# Tuning a nanobody against a HEPN domain, one mutation at a time

The starting design was a nanobody modelled against a largely helical surface of a HEPN domain-containing protein from Bacillota.

Target sequence: MEEKQGMVETEKQVDALLAEADRFLTTAEQTQDPTGVYENCRAAVGNLLLAYLLARGEVESPSADCTIKQLWAICIARDSEVLLLAENIGLFLDEAGSVATAEEAETILDAANEIWDFIFDSFPE

Starting nanobody: QVQLVESGGGLVQAGGSLRLSCAASGFRVSSYFMYWYRQAPGKEREWVAAIDDDDDITEYADSVKGRFTISRDNAKNTVYLQMNSLKPEDTAVYYCYVVVGRSYWGQGTQVTVSA

Folding the sequences together gives this model.
Amino acid sequence: MEEKQGMVETEKQVDALLAEADRFLTTAEQTQDPTGVYENCRAAVGNLLLAYLLARGEVESPSADCTIKQLWAICIARDSEVLLLAENIGLFLDEAGSVATAEEAETILDAANEIWDFIFDSFPE
Amino acid sequence: QVQLVESGGGLVQAGGSLRLSCAASGFRVSSYFMYWYRQAPGKEREWVAAIDDDDDITEYADSVKGRFTISRDNAKNTVYLQMNSLKPEDTAVYYCYVVVGRSYWGQGTQVTVSA
Repeated sequence: MEEKQGMVETEKQVDALLAEADRFLTTAEQTQDPTGVYENCRAAVGNLLLAYLLARGEVESPSADCTIKQLWAICIARDSEVLLLAENIGLFLDEAGSVATAEEAETILDAANEIWDFIFDSFPE
Repeated sequence: QVQLVESGGGLVQAGGSLRLSCAASGFRVSSYFMYWYRQAPGKEREWVAAIDDDDDITEYADSVKGRFTISRDNAKNTVYLQMNSLKPEDTAVYYCYVVVGRSYWGQGTQVTVSA
């Protein structure tokens, strides 16, 4: 009974993280500022990785105060299939990273959307 | 320009050890995740080990955990893969890998483990 109730609460937390990631990506698609695109995409990616790990029981809290770097390392350790995303994730691992041009912003947005597609497809309906 | 050059491969008997080196240029190994992959004949390239940008986190494929150790020497701008207790199934070309704006692969170094 507690385990069934814990699974339902986890599903709600995962759904909340995915919904927040979707809002960040939507904002990134609507902003004209390359810095704003990068920051929103990075926030979305953080939520996506956290949702992925939370759903798999690899973290216990939706805000474990983890960086994208820390979440990525855990992802690799637990599911090497995520290494298909290594190039895309690599764009978000430099905490001092920034983008200045529309072309760089488009690359960042494309990478974030690809991460979304992979992570979202990993969940059941 | 980003470049990765592997060395240290060779022929070794089962149970033996080798240390692979990945000399990097065009970026600092201390600032990026660095990876080792391998590809056996007729198989797809598979991940072996990873090290994060500050050495706090190392991760290994299950097949090598406890036998292989990834490390780096920031002064030499070089990443290592210490391979112990080698088995014939470790026979492969070993590649160093990094993402610095885009993916970069080394040329690979052959490791052959004889029974």

All structures here were computed, and every verdict on binding came from a prediction about the interface, not from an experiment. Residues are numbered sequentially along each chain, not by an antibody scheme.

In CDR1, F33 lay against target K69, W72, A73 and L93, while Y35 hydrogen-bonded to target W72 and touched L83. Framework W47 covered target I76, S80 and L83. In CDR2, D53 and D54 formed salt bridges with target K69, I57 met target Q70 and A73, and E59 rested on target A77. In CDR3, V99 contacted target E87 and G90, and S103 hydrogen-bonded to that same E87.

Each design was compared with the template, the best design up to that point.

## 1. E to Y at position 59

This mutation was expected to reduce affinity sharply. Binder E59 had rested on target A77, but with tyrosine the nanobody could not be placed reliably. The ring may have been too bulky to fit against the helix.

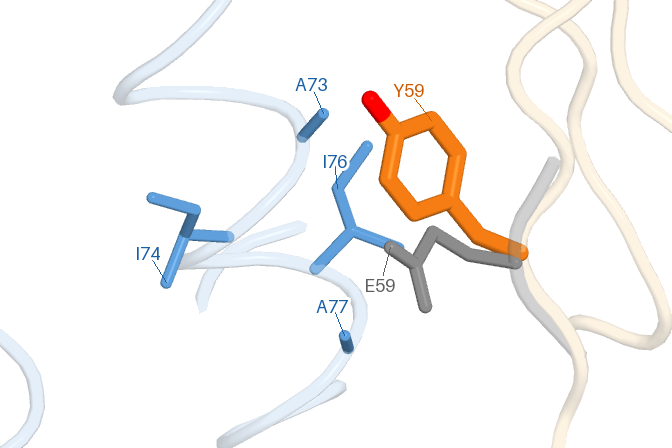
E to Y at position 59, overlaid on the template's pose, with the old side chain gray, the new one orange and target A73, I74, I76 and A77 blue. Here and below, any dashes link polar atoms that lie close in one sampled model; some don't hold up in repeat predictions, and the text doesn't count them.

## 2. G to R at position 101

Arginine in CDR3 underperformed badly in silico. Binder G101 had only grazed target L91, and the mutant's binding mode was uncertain, so the contacts offered no explanation.

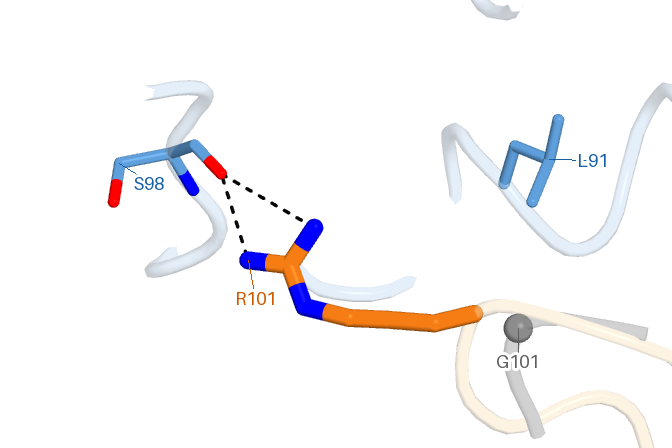
G to R at position 101, with target L91 and S98.

## 3. F to Y at position 33

Tyrosine here was expected to reduce affinity. Binder F33 had nestled among target K69, W72, A73 and L93, whereas the mutant gave no dependable pose. Burying an added hydroxyl in these mostly nonpolar surroundings may have been costly.

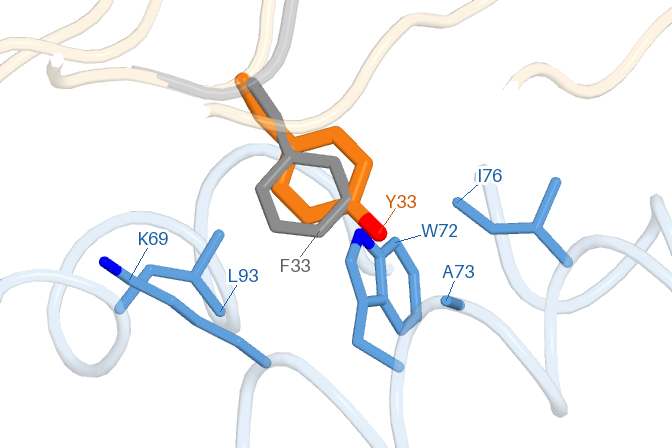
F to Y at position 33, with target K69, W72, A73, I76 and L93.

## 4. D to G at position 55

The glycine design outperformed the start in silico and became the template. Neither residue made lasting contact with the target, leaving no direct explanation. Glycine might have eased a turn in CDR2 or relieved repulsion among the loop's aspartates.

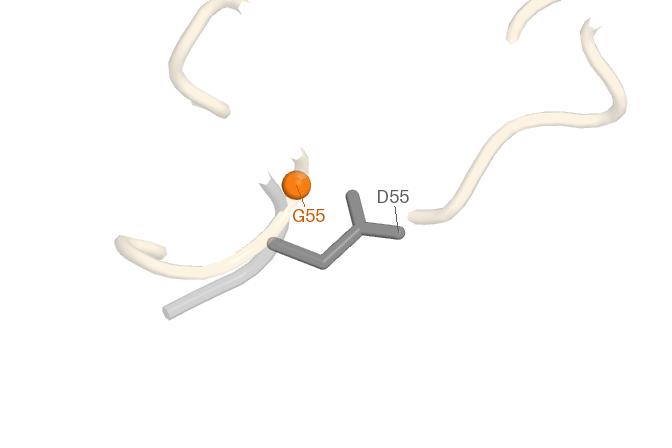
D to G at position 55, with no target residue near enough to draw.

## 5. G to R at position 101

On the G55 template, arginine underperformed in silico. Like glycine, it merely brushed target L91, while the salt bridge from binder D54 to target K69 disappeared. The longer side chain seemed to bring nothing in return.

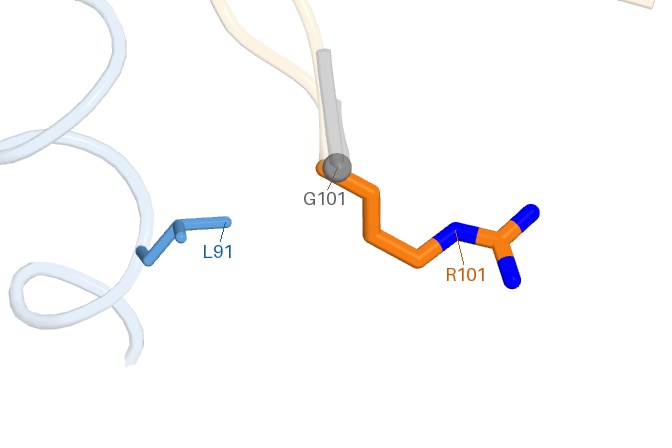
G to R at position 101, with target L91.

## 6. E to Y at position 59

A large drop in affinity was again expected from tyrosine. Binder E59 now lay against target A73 and A77, and replacing it left no trustworthy model of the complex. The repeat was consistent with a site too tight for an aromatic ring.

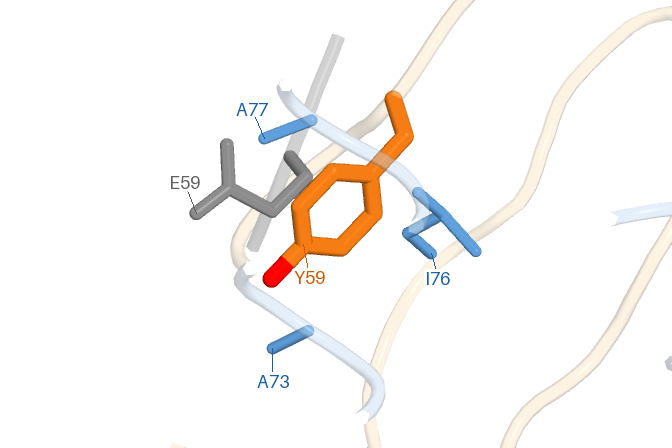
E to Y at position 59, with target A73, I76 and A77.

## 7. I to S at position 57

In silico, serine underperformed the template. Binder I57 had leaned on target Q70, but S57 only skimmed target A73, and binder D54 lost its salt bridge to target K69. Isoleucine's bulk probably helped seat CDR2.

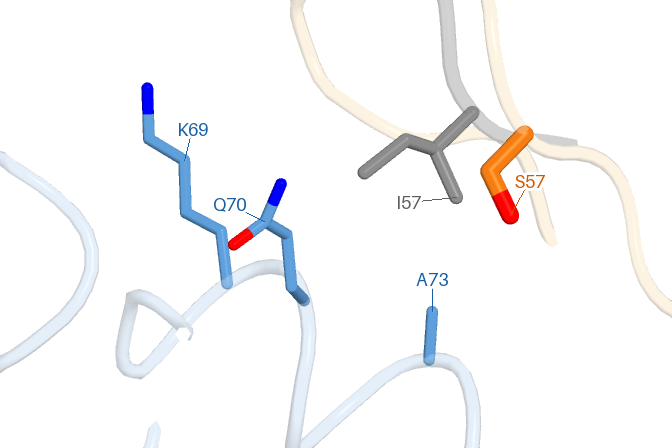
I to S at position 57, with target K69, Q70 and A73.

## 8. E to V at position 59

Valine was expected to enhance affinity greatly, and it joined G55 in the template. It touched the same target residues as glutamate, A73 and A77, while binder V99 shifted from target G90 to A86.

Alanines offer methyl groups and no partner for a charge. A compact nonpolar side chain plausibly suited them better than either charged glutamate or bulky tyrosine, so the same contacts could conceal quite different chemistry.

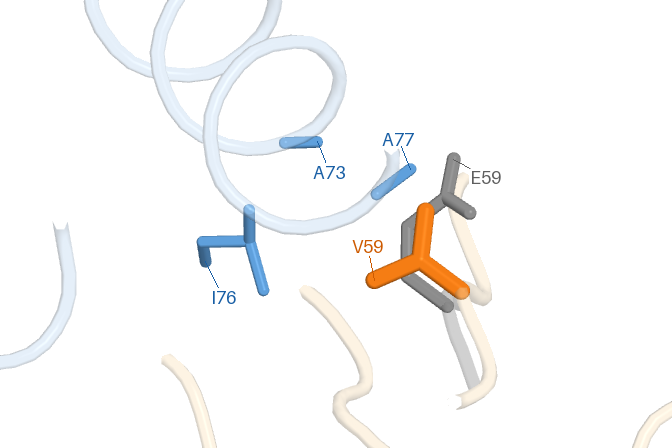
E to V at position 59, with target A73, I76 and A77.

## 9. A to L at position 50

Leucine left predicted affinity about the same and was not kept. It reached target I76, which binder A50 had not engaged. However, binder V99 lost target A86, and binder S103 lost both its hydrogen bond and its packing with target E87. The gain in one loop may have been offset in another.

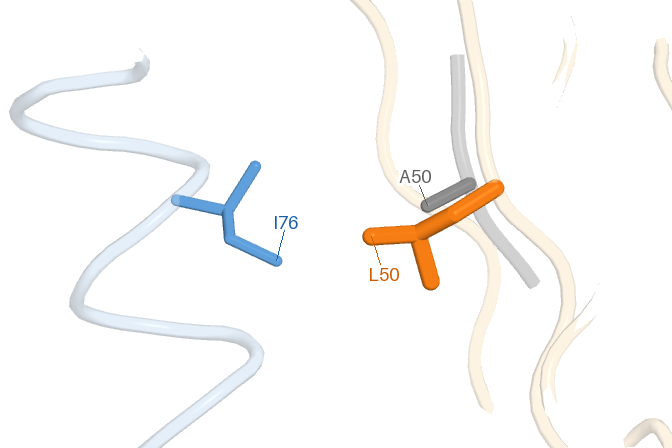
A to L at position 50, with target I76.

## 10. D to E at position 54

This design roughly matched the template in silico, so D54 stayed. Both acids formed a salt bridge with target K69, suggesting that the flexible lysine could accommodate either length.

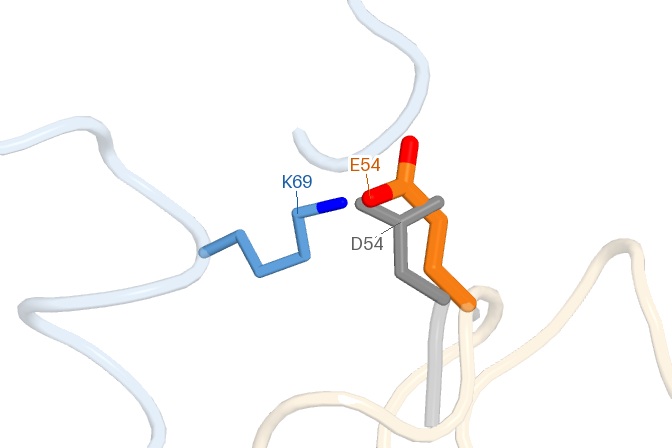
D to E at position 54, with target K69.

## 11. Y to N at position 97

Asparagine outperformed tyrosine in silico and was carried forward with G55 and V59. Binder Y97 had contacted target A86, whereas N97 had no persistent target partner. Framework Y37 gained contact with target L83, although binder S103 lost its hydrogen bond to target E87. Removing the ring may have let neighbouring residues settle more favorably.

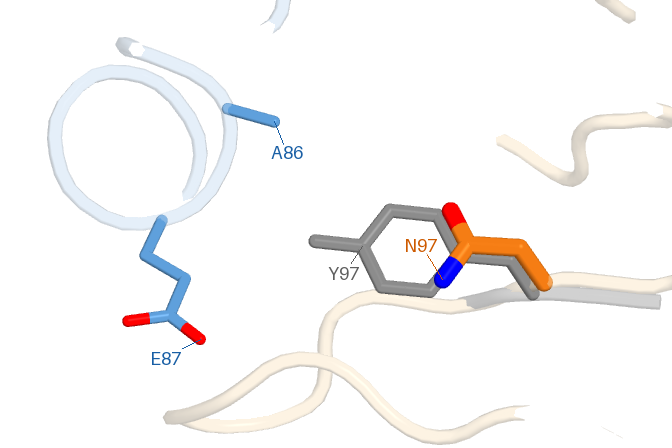
Y to N at position 97, with target A86 and E87.

## 12. F to I at position 33

Isoleucine was expected to reduce affinity severely. Binder F33 had spanned target K69, W72 and L93, but I33 retained only L93. Target K69 also lost its salt bridge with binder D52 and its contact with binder I57. Together with the tyrosine result, this suggested a need for a broad, flat ring without a polar tip.

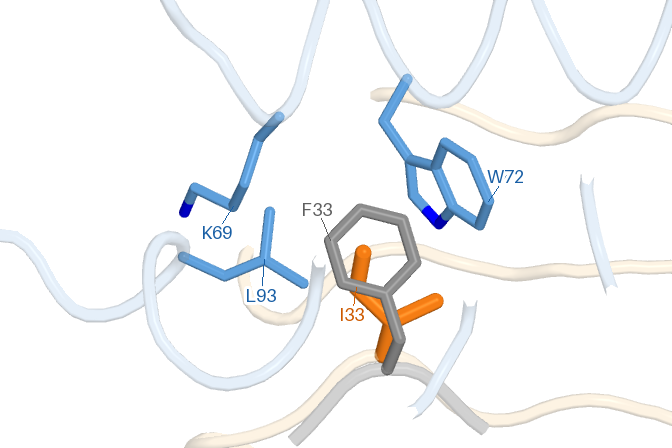
F to I at position 33, with target K69, W72 and L93.

## 13. G to R at position 101

On the updated template, arginine once more underperformed in silico. Both residues made only glancing contact with target E87, and no salt bridge formed despite arginine's opposite charge. The contacts did not explain the decline, though CDR3 may have depended on glycine's backbone freedom.

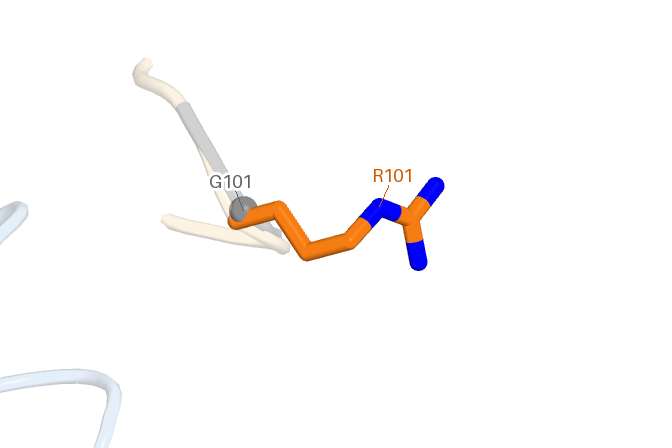
G to R at position 101, with no target residue within drawing range.

## 14. D to K at position 52

Reversing this charge was expected to reduce affinity. Binder K52 still touched target K69 but could not keep the aspartate's salt bridge. Binder D54 and I57 also lost their hold on K69. New contacts from binder F33 to target A73 and from binder D53 to K69 apparently could not compensate for bringing like charges together.

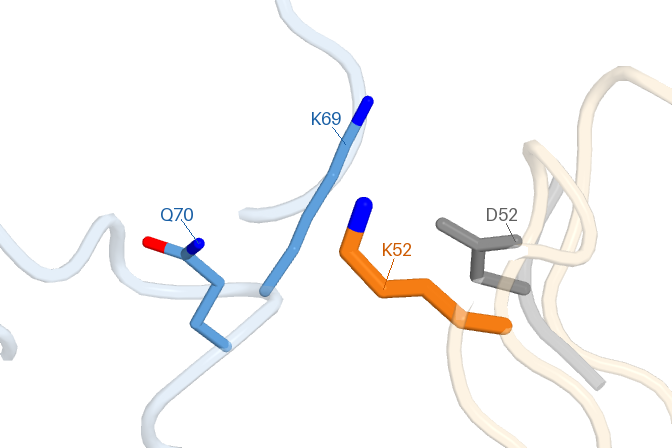
D to K at position 52, with target K69 and Q70.

## 15. Y to N at position 35

This design underperformed in silico by a wide margin. Binder Y35 had hydrogen-bonded to target W72 and pressed against L83, while N35 lost the bond and scarcely reached the leucine. Binder S103 also lost contact with target E87, though binder F33 gained target A73. Asparagine can form hydrogen bonds, but was probably too short to do so here.

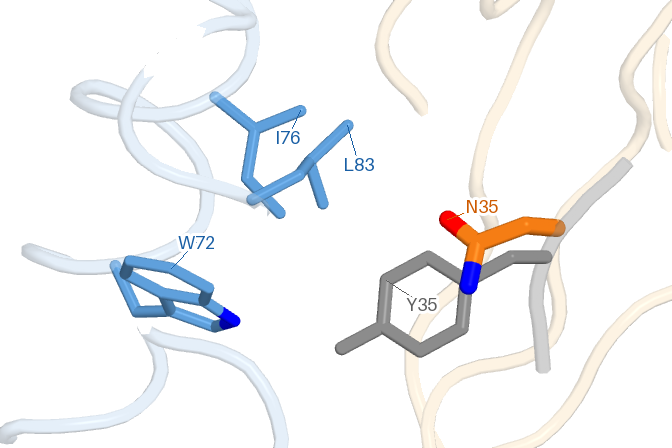
Y to N at position 35, with target W72, I76 and L83.

## 16. R to Y at position 102

Little change in affinity was predicted for tyrosine, and the template kept R102. Either side chain only grazed target E87, so this position appeared to contribute little.

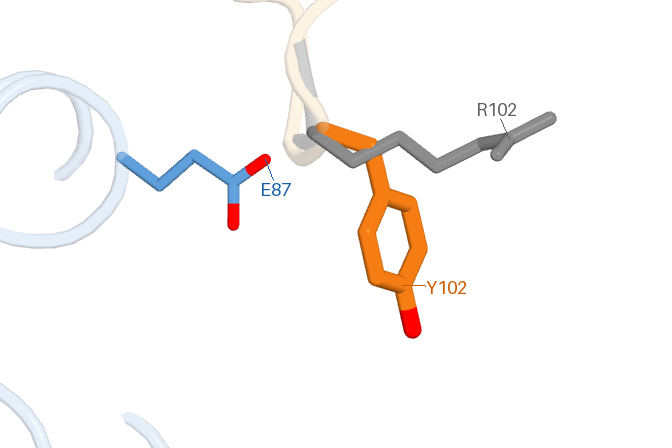
R to Y at position 102, with target E87.

## The resulting nanobody

Design 11 was the best overall and far outperformed the start in silico. It carried D to G at position 55, E to V at position 59 and Y to N at position 97, and its interface was predicted with confidence.

Final sequence: QVQLVESGGGLVQAGGSLRLSCAASGFRVSSYFMYWYRQAPGKEREWVAAIDDDGDITVYADSVKGRFTISRDNAKNTVYLQMNSLKPEDTAVYYCNVVVGRSYWGQGTQVTVSA

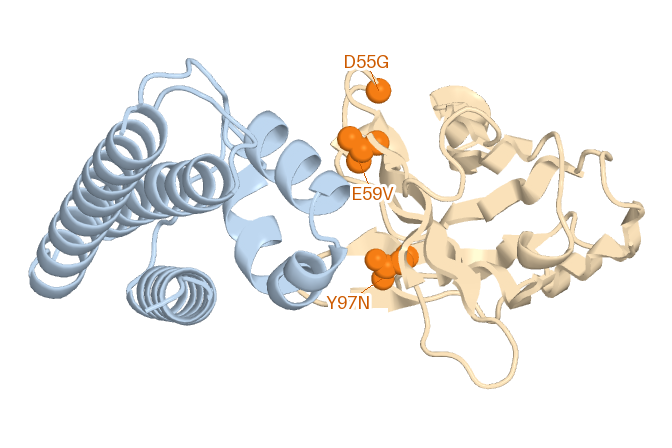
The whole final complex, with the target pale blue, the binder pale orange and side chains that differ from the start as orange spheres.

## What this target wants from a binder

The predictions favored an aromatic core against the target's helices. This meant phenylalanine at binder position 33 for target K69, W72 and L93, and tyrosine at 35 to hydrogen-bond with W72 and cover L83. Framework Y37 and W47 extended that surface, although neither was mutated. Alongside, the models preferred compact, nonpolar valine at 59 over target A73 and A77, and isoleucine's bulk at 57 against target K69 and Q70.

Acidic side chains were favored around target K69, which formed salt bridges with binder D52, D53 and D54 in the final model, and glutamate served about as well at 54. In that model, binder V99 lay against target A86 and E87, and binder S103 met E87 with packing and a backbone hydrogen bond. Glycine at 55 and 101 and asparagine at 97 were preferred despite little or no direct contact.

The predictions argued against tyrosine or glutamate at binder position 59, tyrosine or isoleucine at 33, short polar residues at 35 and 57, lysine at 52 and arginine at 101.